The target is an acyl-CoA thioesterase from an unclassified bacterium, possibly just one domain of it.

Target sequence: MISYTFSTKVFYKDIDKMGIVYYSRYLEFFEQARTETLNNINLKIKNLEILGFYLPVIKVECTYLKSVRLEDIINIKCRIFSIPKSKLRFDYDVYKNDEKVKVASGFTEHAFLNIKKNKPVKPPTSLLNKIKAYF

Starting minibinder: MLKIKTKNHIFELTEDEKNIYLRADGGDPVVFSPKDTKEENKEKLLAFPEIVLDEDDGITAKEFAKEVVKEMKENFNLGKIIDLKIEDFN

The two are predicted to dock like this:
């Protein structure tokens, strides 16, 4: 299993008129967390793109449990539970109060796309071998 | 075919009439073509070992890139044409 926790502070740009984090901001928090998760295992998205592969999001879900307010510090635990076969899945659990209070959960699914061919492909072997090392 | 071995990986260099191919552990190739720019070649040759190498392989991505350029130049016809120099990774 791969797991990494990304932490960030909520700023005014994240807040809606009700004084809580606007729902779509959680998708941006997911993106930050998965980017750092991949960086932590030396599987940087920029290097995959240089090698000709793109990881578009093809599905996202977010469940909102509790509100988050200005200057709250949130922790986004990002996990990969399985070796990808056709798609790469990230699961997210979002906390406040130093991981004591769960405020949201969700997942993203990503296709592997060959950039030059603009076609779905199976996971690159270099990516598979890197991920397999954690299982 | 030419092999470059690290502690944890076997890399293979091959060429055909058009390209040089670099593979790790029998996987998908990274392709080097005479039409590629120096910048494209440099980026690919750093990005690949940054993904493949383990921390304990005993060689950095830059050191690996230098060795690949050396082997391309010494052993492959297209290696004299591919726009790369060892100094590009200093």
């Amino acid at each position: 299993m791969i797991s990494y926790t990304f932490s960030t502070k909520v700023f005014y740009k994240d807040i809606d008129k009700m004084g809580i984090v606007y729902y779509s901001r959680y998708l941006e928090f997911f993106e930050q967390a998965r980017t750092e998760t991949l960086n932590n295992i030396n599987l940087k998205i920029k290097n995959l793109e240089i090698l000709g592969f793109y990881l578009p999001v093809i599905k996202v879900e977010c469940t909102y449990l509790k509100s988050v307010r200005l200057e709250d510090i949130i922790n986004i635990k990002c996990r990969i539970f399985s070796i990808p076969k056709s798609k790469l899945r990230f699961d997210y659990d979002v906390y406040k109060n130093d991981e004591k209070v769960k405020v949201a959960s969700g997942f993203t699914e990503h296709a592997f796309l060959n950039i030059k061919k603009n076609k779905p492909v199976k996971p690159p072997t270099s990516l598979l071998n890197k991920i397999k090392a954690y299982f | 075919m030419l092999k470059i071995k690290t502690k944890n990986h076997i890399f293979e260099l091959t060429e055909d009439e058009k390209n040089i191919y670099l593979r790790a552990d029998g996987g998908d190739p990274v392709v080097f073509s005479p039409k590629d720019t120096k910048e494209e070649n440099k980026e690919k040759l750093l990005a690949f070992p940054e993904i493949v190498l383990d921390e304990d392989d005993g060689i950095t991505a830059k050191e690996f890139a230098k060795e690949v350029v050396k082997e391309m130049k010494e052993n492959f016809n297209l290696g004299k044409i591919i726009d790369l120099k060892i100094e590009d990774f200093n």

All structures here, and the outcomes judged from their interfaces, are computed rather than measured.

The binder's loop residue Asp28 hydrogen-bonds with target Thr125, and Glu50, in its first helix, with target Asn47. Do Asp28 to His and Glu50 to Gln make it bind better? No, predicted binding is far worse. The candidate finds no reliable placement, perhaps because those bonds are disturbed. The starting design remains the baseline, the best so far, on which each candidate is built.

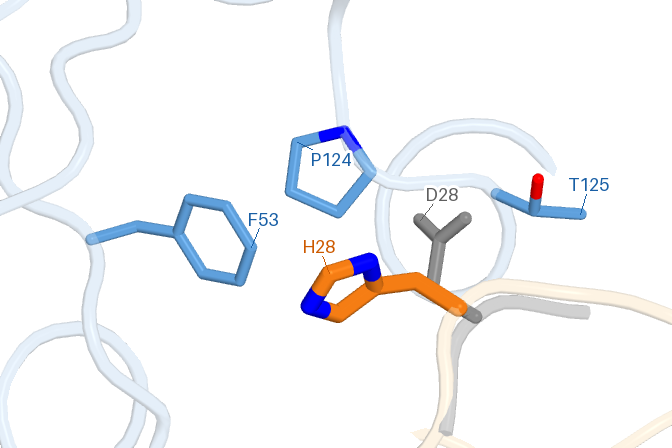
Asp28 to His, with the old side chain gray, the new one orange, and target Phe53, Pro124 and Thr125 blue. These views use one predicted model apiece and draw its polar contacts as dashes; the text goes by what most predictions agree on, which may be fewer bonds.

At the same contacts, does Asp28 to Leu with Glu50 to Gln favour or disfavour binding? It strongly disfavours predicted binding, again leaving the pose uncertain. Both candidates share Gln50, so position 28 cannot be singled out.

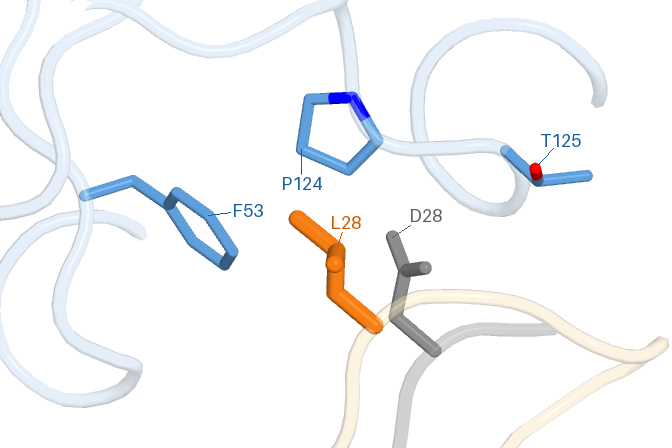
Asp28 to Leu beside target Phe53, Pro124 and Thr125.

In the binder's first helix, Glu40 and Pro49 make no lasting contact, while Val52 grazes target Ser126 and Lys130. What would happen with Glu40 to Arg, Pro49 to Leu and Val52 to Tyr? Binding is predicted to improve, and all three enter the baseline. Arg40 hydrogen-bonds to the backbone of target Ile50, Tyr52 rests on target Ser126, and Leu49 makes no steady contact. These gains may outweigh the losses, including binder Asp54's salt bridge to target Lys130, though no single substitution can be credited.

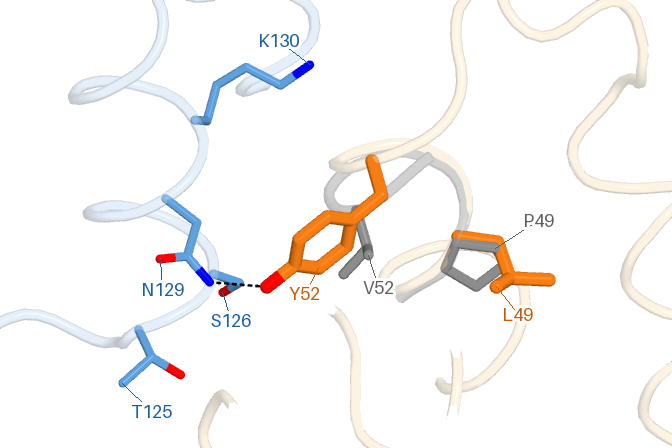
Val52 to Tyr and Pro49 to Leu, with target Ser126, Asn129 and Lys130.

Binder Ile51, in that helix, lies against target Leu43 and Ser126, its backbone hydrogen-bonded to Lys130. Is the Ile51 to Lys candidate worse than the baseline? Yes, it is predicted to be far worse. No dependable pose emerges, plausibly because burying a charge beside leucine is costly.

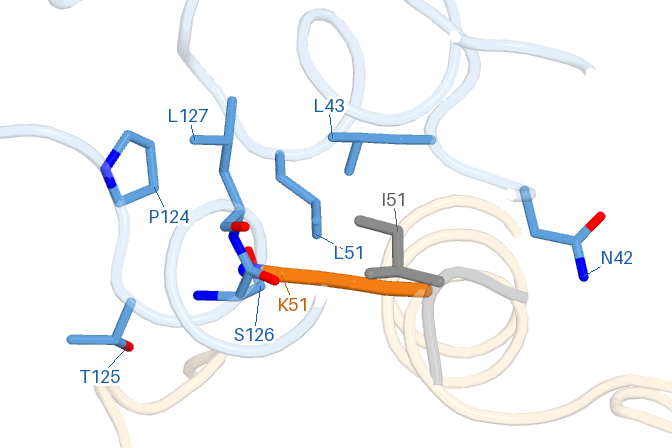
Ile51 to Lys laid onto the earlier pose, near target Leu43, Leu51 and Ser126.

Binder Asp28 meets target Thr125, Ile51 meets target Leu43 and Ser126, and Glu71, in the second helix, has no steady partner. What is the outcome of Asp28 to Glu, Ile51 to Leu and Glu71 to Asn? A large reduction in predicted binding. Yet Glu28 hydrogen-bonds to Thr125, and the new leucine also reaches target Asn47, Leu48 and Leu51. The contacts do not explain the loss.

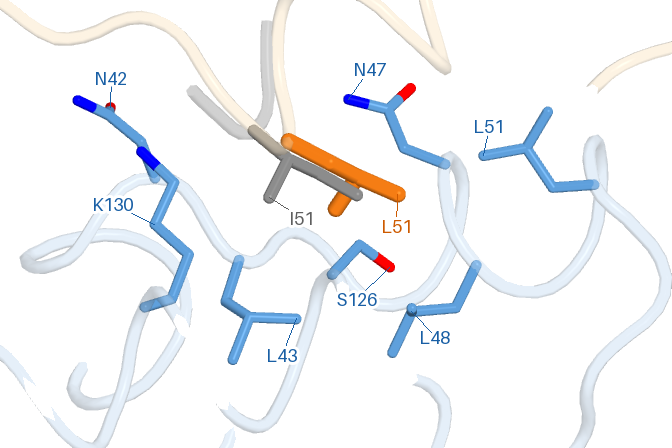
Ile51 to Leu among target Leu43, Asn47, Leu48, Leu51 and Ser126.

Ala47, in the binder's first helix, nestles against target Asn47, Ile50 and Leu51. With Ala47 to Ser, would the complex be more or less stable? Much less stable, as modelled. Serine keeps those neighbours and adds a hydrogen bond to Asn47, which may not repay the cost of stripping water from its hydroxyl.

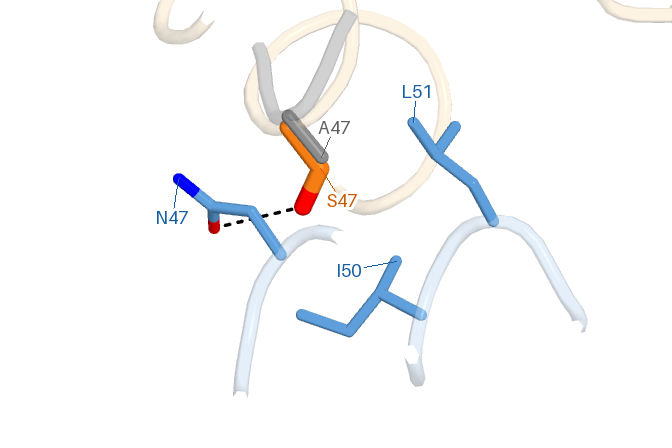
Ala47 to Ser beside target Asn47, Ile50 and Leu51.

The binder's loop residue Gly27 skims target Thr125 and Asn129, and its strand residue Val30 skims target Leu51. Do Gly27 to Gln and Val30 to Met improve binding? No, predicted binding falls sharply, with no trustworthy pose. Either larger side chain might crowd the interface.

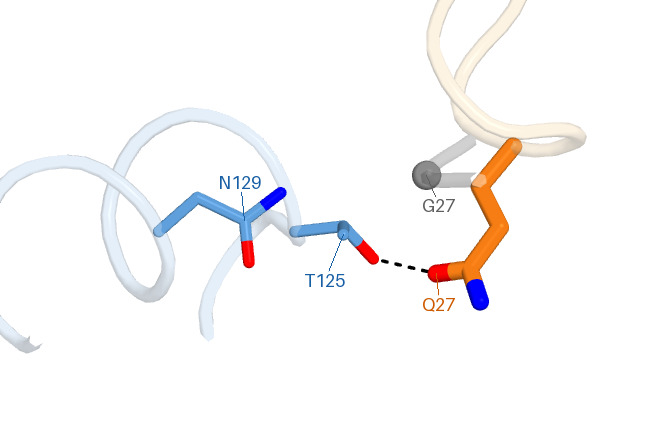
Gly27 to Gln near target Thr125 and Asn129.

Does Ala47 to Leu, at the binder position facing target Asn47, Ile50 and Leu51, favour binding? It heavily disfavours it in the prediction, and the binder's placement becomes unclear. Taken with serine, this suggests the site needs something small as well as nonpolar.

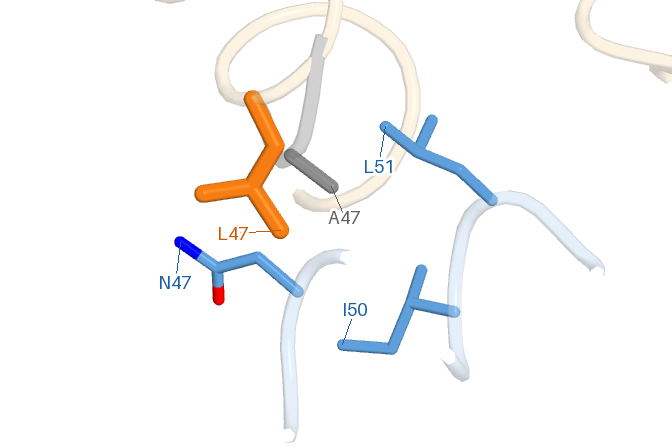
Ala47 to Leu beside target Asn47, Ile50 and Leu51.

Suppose Ile51 to Val shortened the binder side chain touching target Leu43 and Ser126. What would happen? Binding is expected to weaken greatly. Valine keeps the backbone bond to target Lys130 but loses the packing, probably for lack of reach. The return of binder Asp54's salt bridge does not compensate.

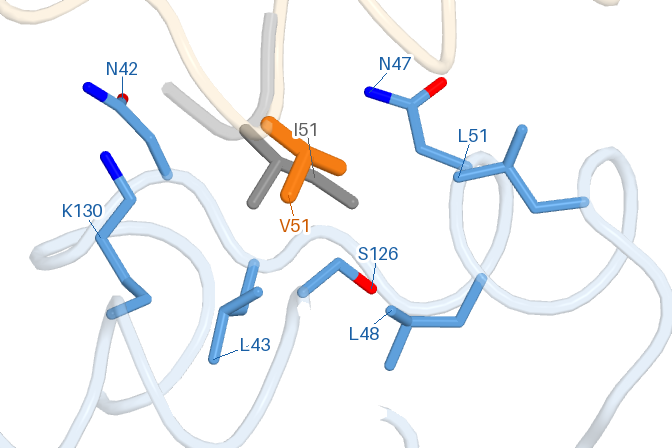
Ile51 to Val with target Leu43, Ser126 and Lys130.

Binder Asp25, in a loop, brushes target Asn129, while Lys44, in the first helix, brushes target Ile50 and Leu51. Is a candidate with Asp25 to Thr and Lys44 to Arg worse? No, it is predicted to be about equivalent, and the baseline stays. Thr25 has no steady contact and Arg44 remains marginal. Binder Tyr52 gains contact with target Asn129 as binder Phe48 loses target Leu51, possibly an even trade.

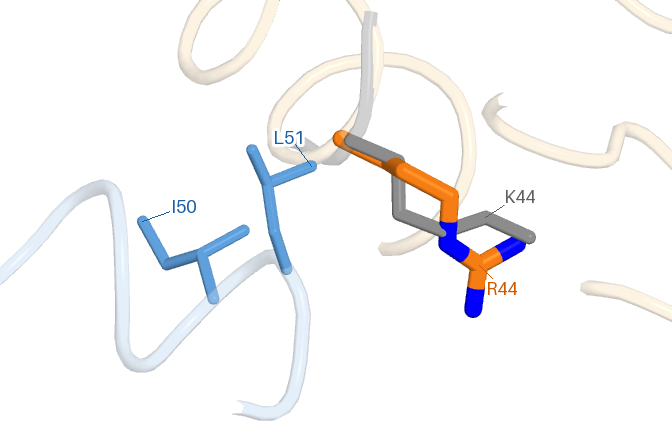
Lys44 to Arg near target Ile50 and Leu51.

What comes of Gly27 to Trp, where the binder only skirts target Thr125 and Asn129? A reduction in computed binding. Tryptophan lies against target Phe53, Lys122 and Pro124 and hydrogen-bonds with Pro123 and Thr125, while binder Asp28's bonding to Thr125 rearranges. Replacing flexible glycine may strain the loop more than the added contacts repay.

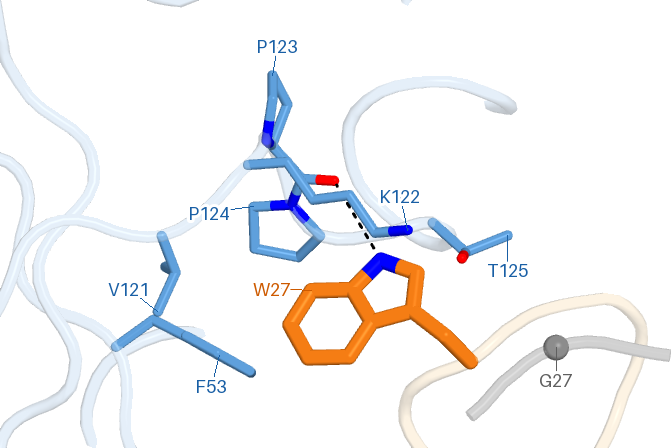
Gly27 to Trp, with the old binder laid onto the new pose, near target Phe53, Lys122 and Pro124.

Binder Ala47 sits against target Asn47, Ile50 and Leu51, while the binder's loop residue Asp54 hardly reaches target Asn42. Would Ala47 to Tyr with Asp54 to Tyr make the complex more or less stable? Far less stable in the prediction, with no settled pose. Crowding at position 47 would fit, although the other substitution may contribute.

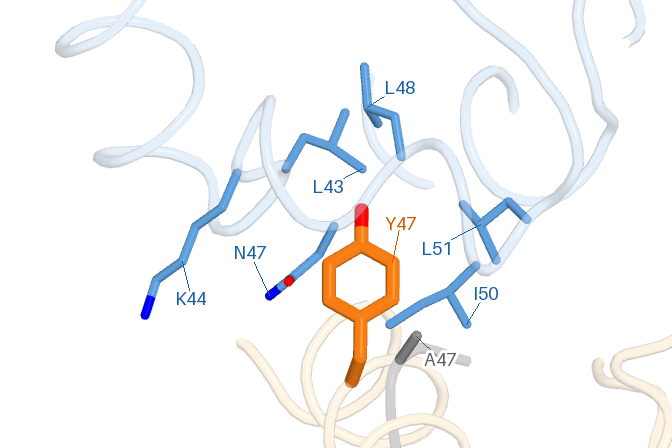
Ala47 to Tyr with target Asn47, Ile50 and Leu51.

Binder Asp25 lightly touches target Asn129, and Phe64, in the second helix, has no steady target contact. Do Asp25 to Tyr and Phe64 to Met improve binding? Yes, predicted binding goes up, and both join the baseline. Neither gains a contact, though binder Asp28 recovers a bond to the backbone of target Thr125 and binder Phe48 loosens from target Leu51. The benefit may be indirect, and its source is unresolved.

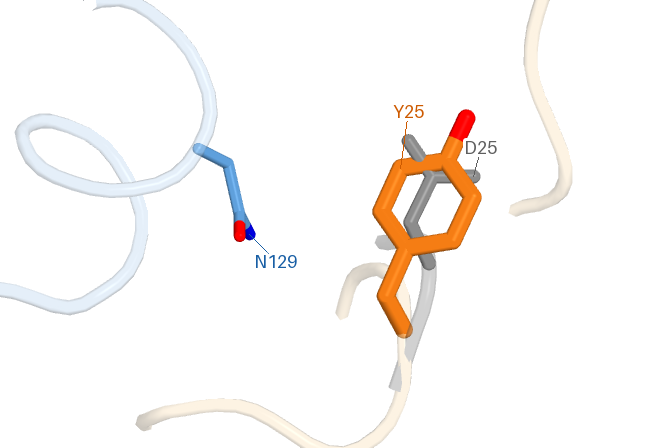
Asp25 to Tyr beside target Asn129.

Binder Ile51 now rests on target Leu43, Ser126 and Lys130. Does Ile51 to Met favour or disfavour binding? It favours predicted binding and is carried forward. Methionine touches target Leu43, Asn47, Leu48, Ser126 and Leu127 and keeps the backbone bond to Lys130. Its flexible, unbranched chain probably fills space that valine cannot reach, without lysine's charge.

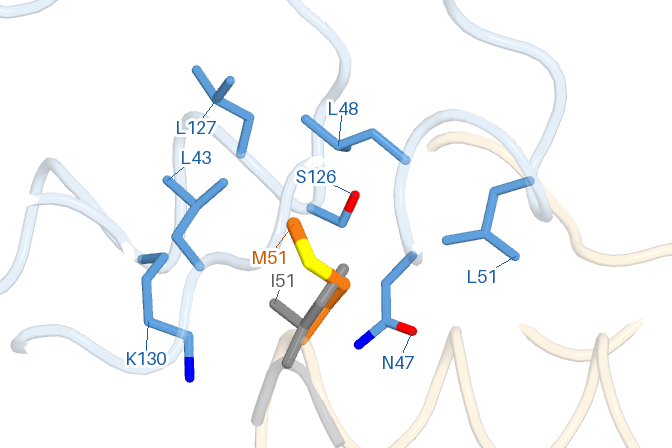
Ile51 to Met among target Leu43, Asn47, Leu48, Ser126 and Leu127.

Binder Asp28 hydrogen-bonds with target Thr125, while Tyr25 and Phe48 graze target Asn129 and Leu51 respectively. What would Tyr25 to Glu, Asp28 to Gly and Phe48 to Leu do? Modelled binding weakens greatly, and no pose is convincing. Losing the aspartate's bonds is one plausible cause.

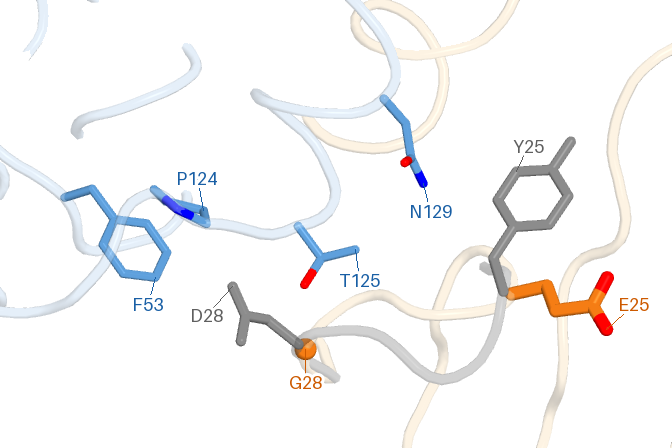
Asp28 to Gly and Tyr25 to Glu near target Thr125 and Asn129.

In the binder's first helix, Glu43 leans on target Ile50 and Phe48 just reaches target Leu51. Is Glu43 to Tyr with Phe48 to Leu worse than the baseline? Yes, far worse by prediction, with no reliable docking. Tyrosine may crowd Ile50, or phenylalanine, also removed in the previous candidate, may support the helix.

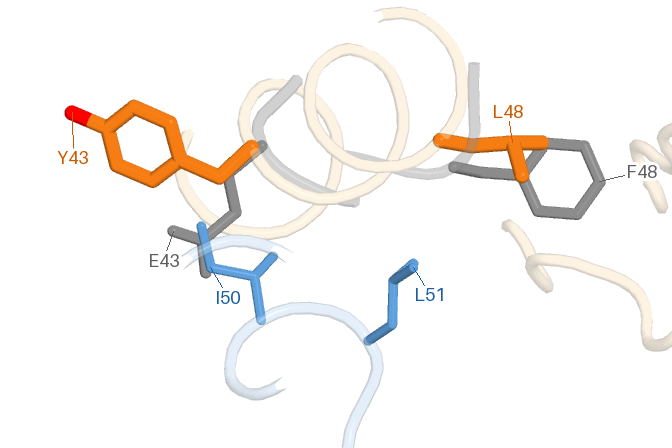
Glu43 to Tyr and Phe48 to Leu beside target Ile50 and Leu51.

What is the outcome of Asp28 to Thr alone, at the binder's link to target Thr125? A reduction in predicted binding. Threonine touches target Phe53 instead and loses the hydrogen bonds to Thr125, suggesting that aspartate's reach and carboxylate help anchor this loop.

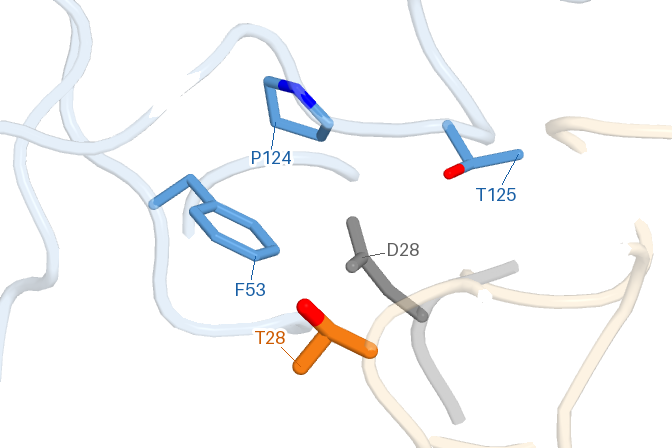
Asp28 to Thr with target Phe53, Pro124 and Thr125.

The best design overall carries Asp25 to Tyr, Glu40 to Arg, Pro49 to Leu, Ile51 to Met, Val52 to Tyr and Phe64 to Met. It is predicted to bind far better than the start, with a confidently modelled interface.

Final sequence: MLKIKTKNHIFELTEDEKNIYLRAYGGDPVVFSPKDTKERNKEKLLAFLEMYLDEDDGITAKEMAKEVVKEMKENFNLGKIIDLKIEDFN

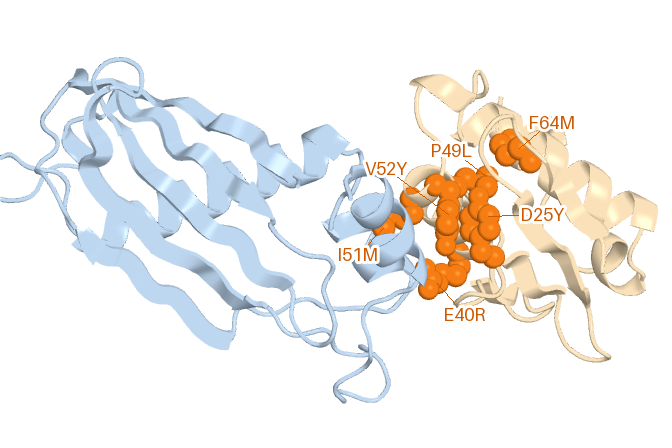
The final complex, with the target pale blue, the binder pale orange and the substituted side chains as orange spheres.

Against this target, the predictions favour a binder helix fitted closely to the hydrophobic patch of target Leu43, Leu48, Ile50 and Leu51. Binder position 51 does best with long, flexible, nonpolar methionine, and position 47 with tiny alanine. In the loop, they favour Asp28 bonded to target Thr125, with glycine kept at 27.

Around this core, binder Arg40 and Glu43 meet target Ile50, binder Glu50 bonds to target Asn47, and binder Tyr52 covers target Ser126 and Asn129, though their separate contributions are untested. The predictions argue against lysine or a shortened chain at binder position 51, a hydroxyl or bulk at 47, and replacing Gly27 or Asp28. Extra contacts alone are a poor guide, since several candidates gain them and are still predicted to bind worse.